# Designing a minibinder for a Corynebacterium ATP-binding cassette protein

The target is an ATP-binding cassette domain-containing protein from Corynebacterium.

Target sequence: MLVVDCEFGFDHSIGTMSSAFEPGKIYGLCGPNGSGKTTLARTVAGEIHPYSGSVTLDGQPTSDGNMVGRLAYISRPEFYPDLSVGEHIKLLEKYSKQDFSAAIEQWALAELLDSPPSRLSSGQQQRVYLGTQLLMHRDVTIVDEPERHLDQDWVEVCCAQLRDIADQGSVVLVATHSPVVRNSCDDILSIGA

Starting binder: DEDEMDRLVERFIRLFKRGPPTFSDGTDPEYRRLMRRLMVALDNDDPEEFKRVLNELAEYRRR

Backbone model:
């Protein structure tokens, strides 16, 4: 059970959230640009400290060091420099003990495998990052603007994969501006109303 | 040892907890050589070499 009961912000509170999030569901964090969706998402992920209150998974703070491997925060693509896409996948397959063949097919990654990420367009980087990061099972998956740099067909692939990981028992939070992504969520939480 | 390589890969991922090193590390010849050795050790299923490189990467990160 992920429980968020906090104010979020850096120098001052820019918003509050008081909710419990169930396994197996997708929750949309929606609001205008500058509403604090990213700040909230990073706070829930334990990357930054809440301004006040707490964020816990099964009673433990999400900032706790033993949360490694239990939470994923997926935002802007991050890659090991100088490794090809295929080499990233090889490391992640070993780490996760997951077979990435289906993700390679679903995200059309085969033609990208030999390229280092620096040779990819922003959209290609986004596809590689989502296709590899979403496959790795977590108790909580937090995705910040997955639609970034993607056309609608790829957004729909993303939504299908978010549904799959929720159906496997994950809590999914997605910060989004996309009506397609929003419409795929089980519940919507408005930020900055 | 399959279990040993699995544990070493997990240790590597934890060393770079929030992802890969900075852009400046990507242009550093020492970092690039270590990562090439790491990937060769992984391809060869060589946990002793993988562990050696991982220890050297840990020292590199502390600098």
């Amino acid at each position: 059970m992920l429980v968020v009961d906090c104010e979020f912000g850096f120098d001052h509170s820019i918003g509050t959230m008081s909710s419990a999030f169930e396994p197996g569901k997708i929750y949309g964090l929606c609001g205008p640009n500058g509403s604090g969706k990213t700040t909230l998402a990073r706070t829930v992920a334990g990357e930054i400290h809440p301004y006040s209150g707490s964020v816990t998974l099964d009673g433990q703070p999400t900032s706790d060091g033993n949360m490694v491997g239990r939470l994923a925060y997926i935002s802007r693509p991050e890659f090991y420099p100088d490794l090809s896409v295929g080499e990233h996948i090889k490391l992640l397959e070993k780490y996760s003990k997951q077979d990435f063949s289906a993700a390679i097919e679903q995200w059309a990654l085969a033609e990208l495998l030999d390229s280092p990420p620096s040779r990819l367009s922003s959209g290609q980087q986004q596809r590689v990052y989502l296709g590899t990061q979403l496959l790795m099972h977590r108790d909580v998956t937090i995705v910040d603007e997955p639609e970034r740099h993607l056309d609608q067909d790829w957004v729909e692939v993303c939504c299908a994969q978010l549904r799959d990981i929720a159906d496997q028992g994950s809590v999914v939070l997605v910060a989004t501006h996309s009506p397609v992504v929003r419409n795929s969520c089980d519940d919507i939480l408005s930020i900055g109303a | 040892d399959e279990d040993e390589m699995d544990r070493l890969v997990e240790r590597f991922i934890r060393l770079f907890k929030r992802g890969p090193p900075t852009f400046s590390d990507g242009t550093d010849p020492e970092y690039r050589r270590l990562m090439r050795r790491l990937m060769v050790a992984l391809d060869n299923d060589d946990p002793e070499e993988f562990k050696r490189v991982l220890n050297e990467l840990a020292e590199y990160r502390r600098r």

Every structure and outcome here is a computational prediction, and none has been confirmed by experiment.

## The binder's first and third helices

What is the binding outcome of p.Asp6Ser with p.Leu42Gly? Predicted binding is severely impaired. Binder Asp6 originally forms a salt bridge with target Lys94 and touches Lys97, while binder Leu42 rests against target Lys90 and Leu91. The mutant cannot be placed reliably on the target. Losing the charge, losing the hydrophobic side chain or putting flexible glycine in a helix could each be responsible.

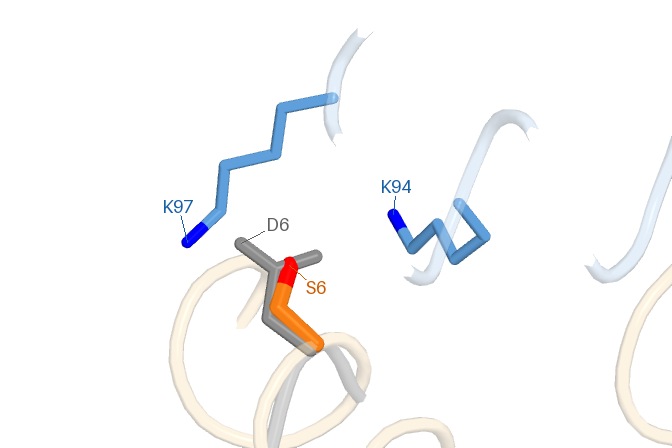
The p.Asp6Ser mutant laid onto the earlier pose, with the old side chain gray, the new one orange, and target Lys94 and Lys97 blue. Only one of the repeated predictions is pictured each time, with dashes for its possible hydrogen bonds; only those that persist from model to model count as bonds in the text.

Does the p.Phe16Lys mutant hold onto the target as well as the starting design? No, it is predicted to hold on less well. Lysine still touches target Tyr80, as phenylalanine does, but a flexible, charged chain is probably a poorer partner for that aromatic ring.

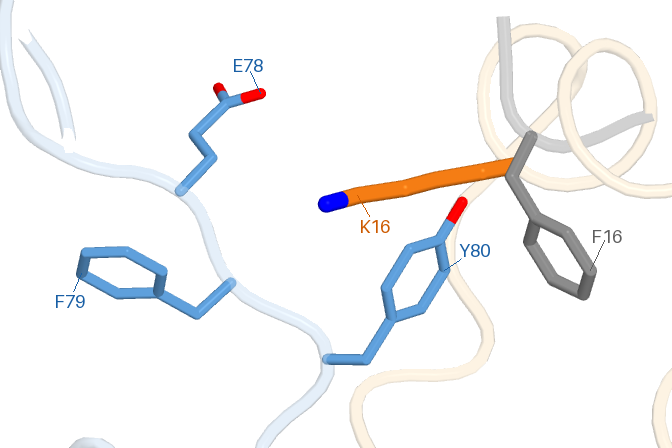
Binder p.Phe16Lys beside target Glu78, Phe79 and Tyr80.

Before p.Arg36Glu goes on the order sheet, does it hurt binding? Yes, predicted binding suffers badly. Binder Arg36 makes a hydrogen bond to the backbone of target Asp82 and a salt bridge with target Glu87. Glutamate can replace neither and may repel these acidic residues, which would explain why no convincing complex emerges.

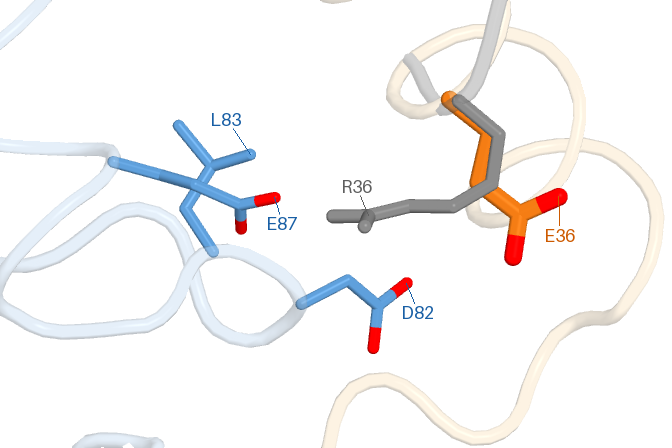
Binder p.Arg36Glu with target Asp82, Leu83 and Glu87.

## The binder's loop and surrounding helices

How does binding respond to p.Glu10Asp with p.Pro20Arg? It is essentially unchanged in the prediction, so the starting design stays. The shorter acid at binder position 10 keeps its contact with target Tyr95. In the loop, binder Arg20 leans on target Glu78, which proline only grazes, but the pair brings no net gain.

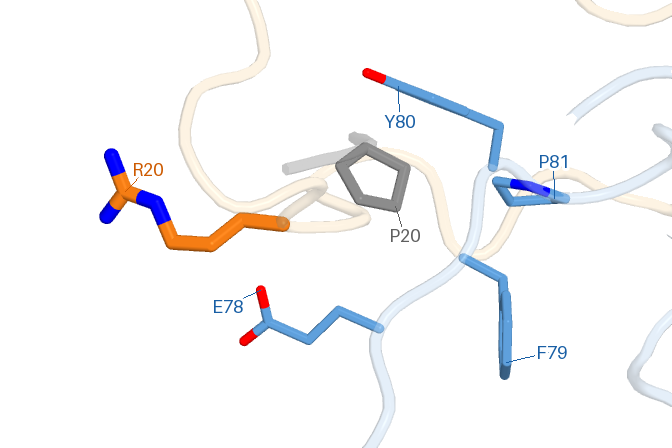
Binder p.Pro20Arg near target Glu78, Phe79, Tyr80 and Pro81.

Does the binder keep its grip with p.Arg18Gln and p.Met35Asn? No, its modelled grip is far weaker, and its placement becomes uncertain. Binder Arg18 has no lasting target contact, whereas Met35 sits against target Leu83. Trading that hydrophobic contact for a short polar group is a plausible cause, though neither substitution is tested alone.

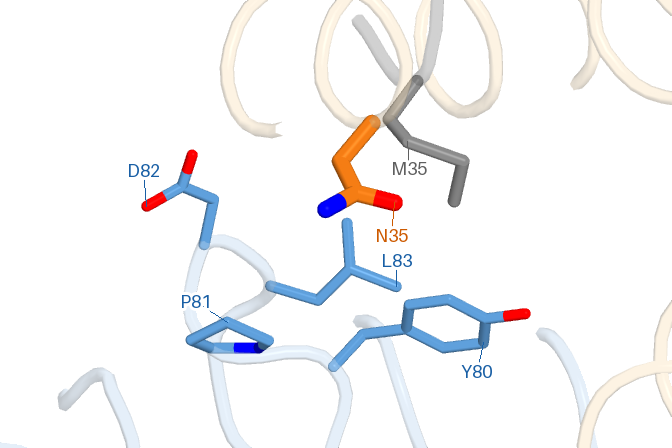
Binder p.Met35Asn among target Tyr80, Pro81, Asp82 and Leu83.

Would p.Phe23Met hurt binding? No, it is actually predicted to help, and this mutant becomes the best design so far. Neither side chain at this position in the binder's second helix touches the target consistently, so the contacts do not explain the gain. Met23 is carried forward.

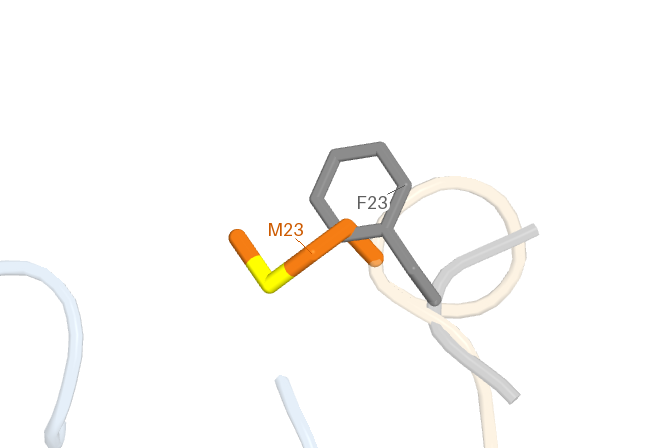
Binder p.Phe23Met, with no target residue close enough to draw.

## Around target Tyr80 and Glu87

What does p.Arg36Tyr do to binding? Computed binding falls far below that of the best design so far, with no dependable pose. Tyrosine can donate a hydrogen bond, but it lacks arginine's charge for pairing with target Glu87 and may not reach the Asp82 backbone. Since neutral and acidic replacements both fare badly, arginine's own interactions seem to matter.

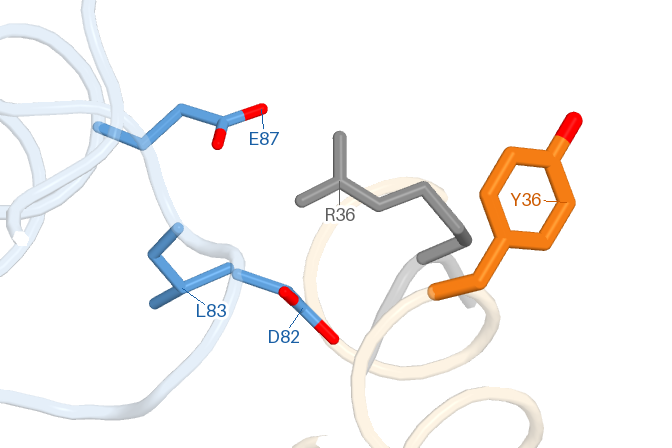
Binder p.Arg36Tyr beside target Asp82, Leu83 and Glu87.

Does the p.Phe12Tyr mutant hold on as well as before? No, it is expected to hold on far less well. Phe12, in the binder's first helix, nestles against target Tyr80 and Leu91. One added hydroxyl leaves the binding arrangement unresolved, suggesting that this hydrophobic spot offers it no room or no hydrogen-bond partner.

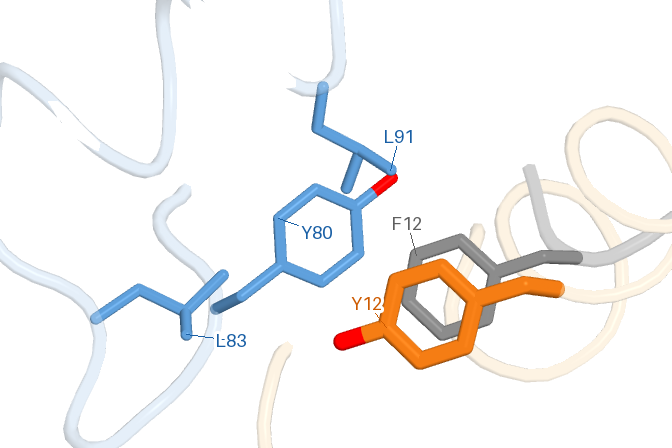
Binder p.Phe12Tyr with target Tyr80, Leu83 and Leu91.

Is there a binding cost to p.Pro21Tyr? Yes, predicted binding suffers. The binder's loop proline touches target Tyr80 and Pro81, while tyrosine keeps only Pro81. Proline's compact, rigid ring probably shapes the loop to this surface better than a larger side chain can.

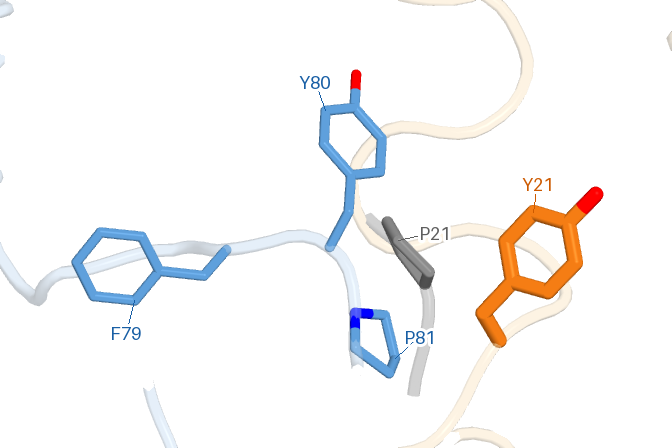
Binder p.Pro21Tyr near target Phe79, Tyr80 and Pro81.

## The target's helix and adjoining loop

How does binding fare with p.Val9Ala? It is greatly impaired in the prediction. Val9, on the binder's first helix, lies against target Lys94 and Tyr95, and the alanine mutant finds no well-defined position. Alanine suits helices, so lost packing is a likelier cause than a disrupted helix.

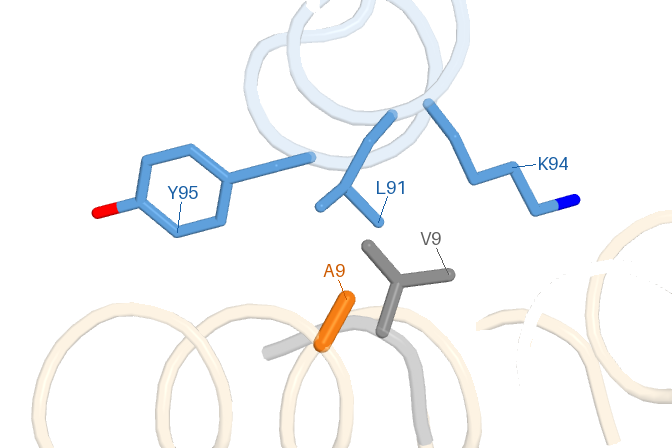
Binder p.Val9Ala facing target Leu91, Lys94 and Tyr95.

Does the binder hold the target as firmly with p.Phe16Arg? No, its predicted hold is weaker. Arginine retains the contact with target Tyr80, reaches target Glu78 and hydrogen-bonds to that residue's backbone. As with lysine, losing the aromatic ring appears costly, and the extra contacts do not make up for it.

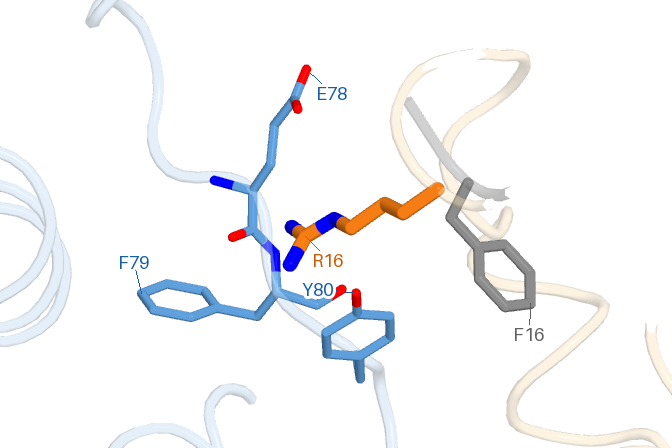
Binder p.Phe16Arg beside target Glu78, Phe79 and Tyr80.

Would ordering p.Met39Trp mean sacrificing binding? Yes, modelled binding suffers heavily. From the binder's third helix, Met39 fits among target Leu83, Glu87, Lys90 and Leu91. Tryptophan yields no trustworthy pose, probably because its rigid rings cannot fit where methionine bends into place.

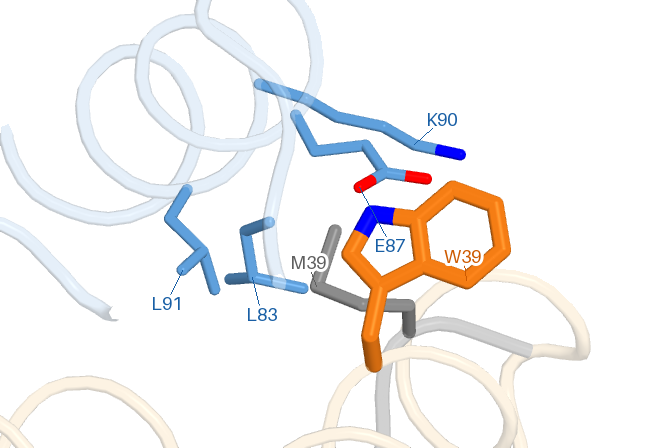
Binder p.Met39Trp among target Leu83, Glu87, Lys90 and Leu91.

What is the outcome for p.Val9Gln? Predicted binding is sharply impaired. Valine's contacts with target Lys94 and Tyr95 give way to an uncertain placement. Taken with alanine, this longer, polar replacement suggests that the site needs a compact hydrophobic group of about valine's size.

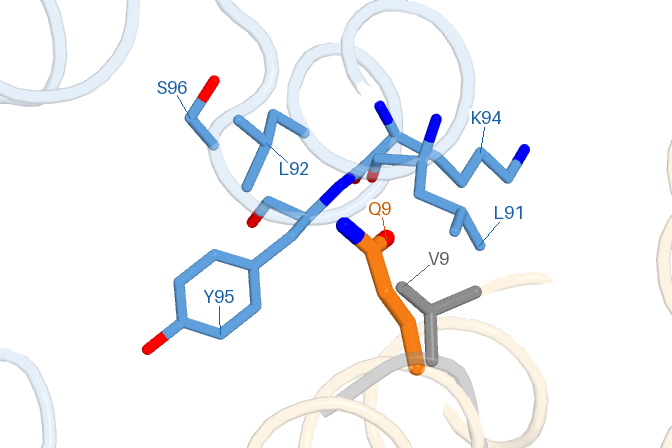
The p.Val9Gln mutant laid onto the earlier pose, near target Leu91, Lys94 and Tyr95.

Does the p.Ile13Phe mutant still hold onto the target as well? Yes, and it is predicted to hold even better. In the binder's first helix, isoleucine touches only target Tyr95, while phenylalanine also reaches Leu91 and Leu92, apparently covering the hydrophobic patch more fully. Elsewhere, binder Tyr31 gains a hydrogen bond to the backbone of target Pro81. Phe13 joins Met23 in the best design so far.

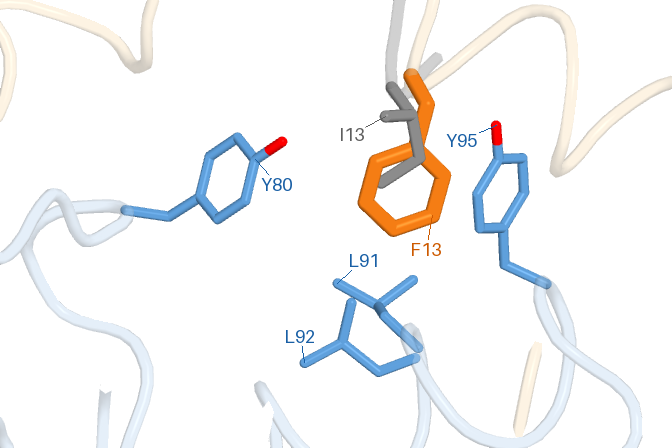
Binder p.Ile13Phe with target Tyr80, Leu91, Leu92 and Tyr95.

Does combining p.Val9Ala and p.Arg32Val hurt binding? Yes, computed binding drops steeply, leaving no reliable pose. The pair trims the side chain facing target Lys94 and Tyr95 and removes binder Arg32's salt bridge to target Asp82. Since p.Val9Ala alone is very damaging in an earlier design, the importance of Arg32 remains open.

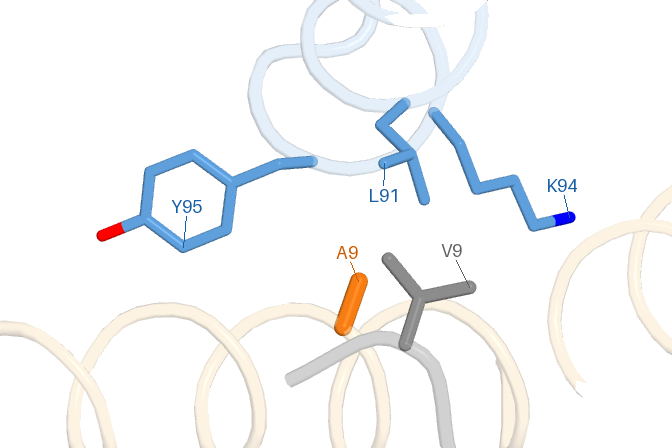
Binder p.Val9Ala beside target Leu91, Lys94 and Tyr95.

What happens to binding with p.Arg14Asp and p.Leu42Phe? Predicted binding improves, and both substitutions are kept. In this design, binder position 14 makes no persistent target contact as either residue. Binder Phe42 preserves leucine's contacts with target Lys90 and Leu91 and adds Lys94. Its broad ring may suit the lysines' hydrocarbon stems, although the two substitutions' contributions cannot be separated.

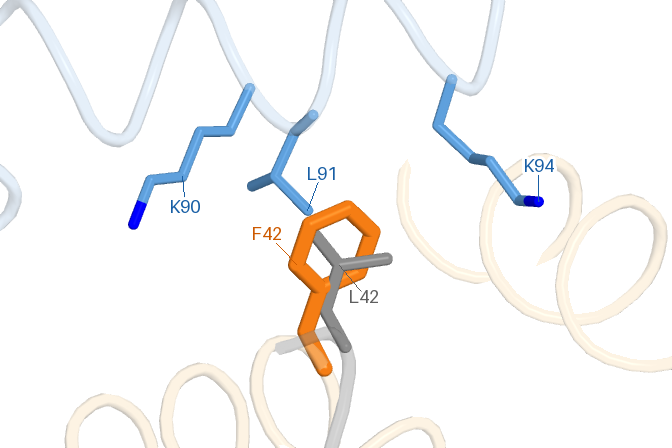
Binder p.Leu42Phe against target Lys90, Leu91 and Lys94.

## The whole interface

The best design overall carries p.Ile13Phe, p.Arg14Asp, p.Phe23Met and p.Leu42Phe. It is predicted to bind far better than the starting design, with a confidently modelled interface.

Final binder: DEDEMDRLVERFFDLFKRGPPTMSDGTDPEYRRLMRRLMVAFDNDDPEEFKRVLNELAEYRRR

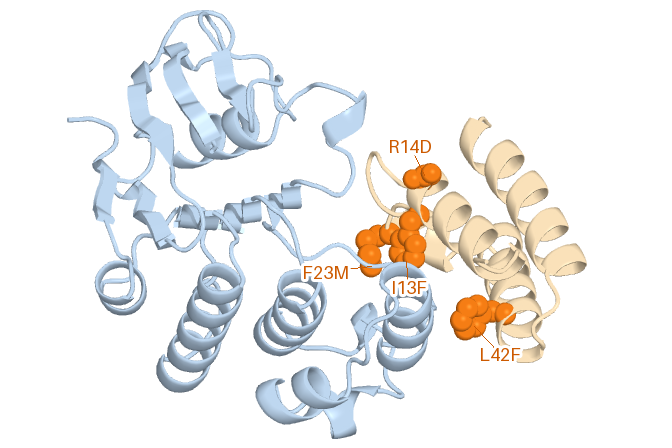
The final complex, with the target pale blue, the binder pale orange and the substituted side chains as orange spheres.

The predictions favor a closely fitted hydrophobic face over target Tyr80, Leu83, Leu91, Leu92 and Tyr95. On the binder, that means compact valine at 9, phenylalanine at 12, 13 and 16, proline at 21 and flexible methionine at 39. Binder Met35, Phe42 and Asp14 are supported only by paired substitutions, while Met23 helps without an evident contact.

Around that face, the predictions favor complementary charges. The clearest case is binder Arg36, which engages target Glu87 and the Asp82 backbone. Binder Arg32 also pairs with target Asp82, and binder Asp3, Asp6 and Asp43 meet the target's cluster of Lys90, Lys94 and Lys97, though none of these is tested alone.

The changes to avoid in the binder are a smaller or polar residue at 9, a hydroxyl at 12, a positive charge in place of the ring at 16, bulky aromatics at 21 or 39, and loss of arginine at 36. Extra bulk appears useful where it can reach more hydrophobic surface, as it does at position 13.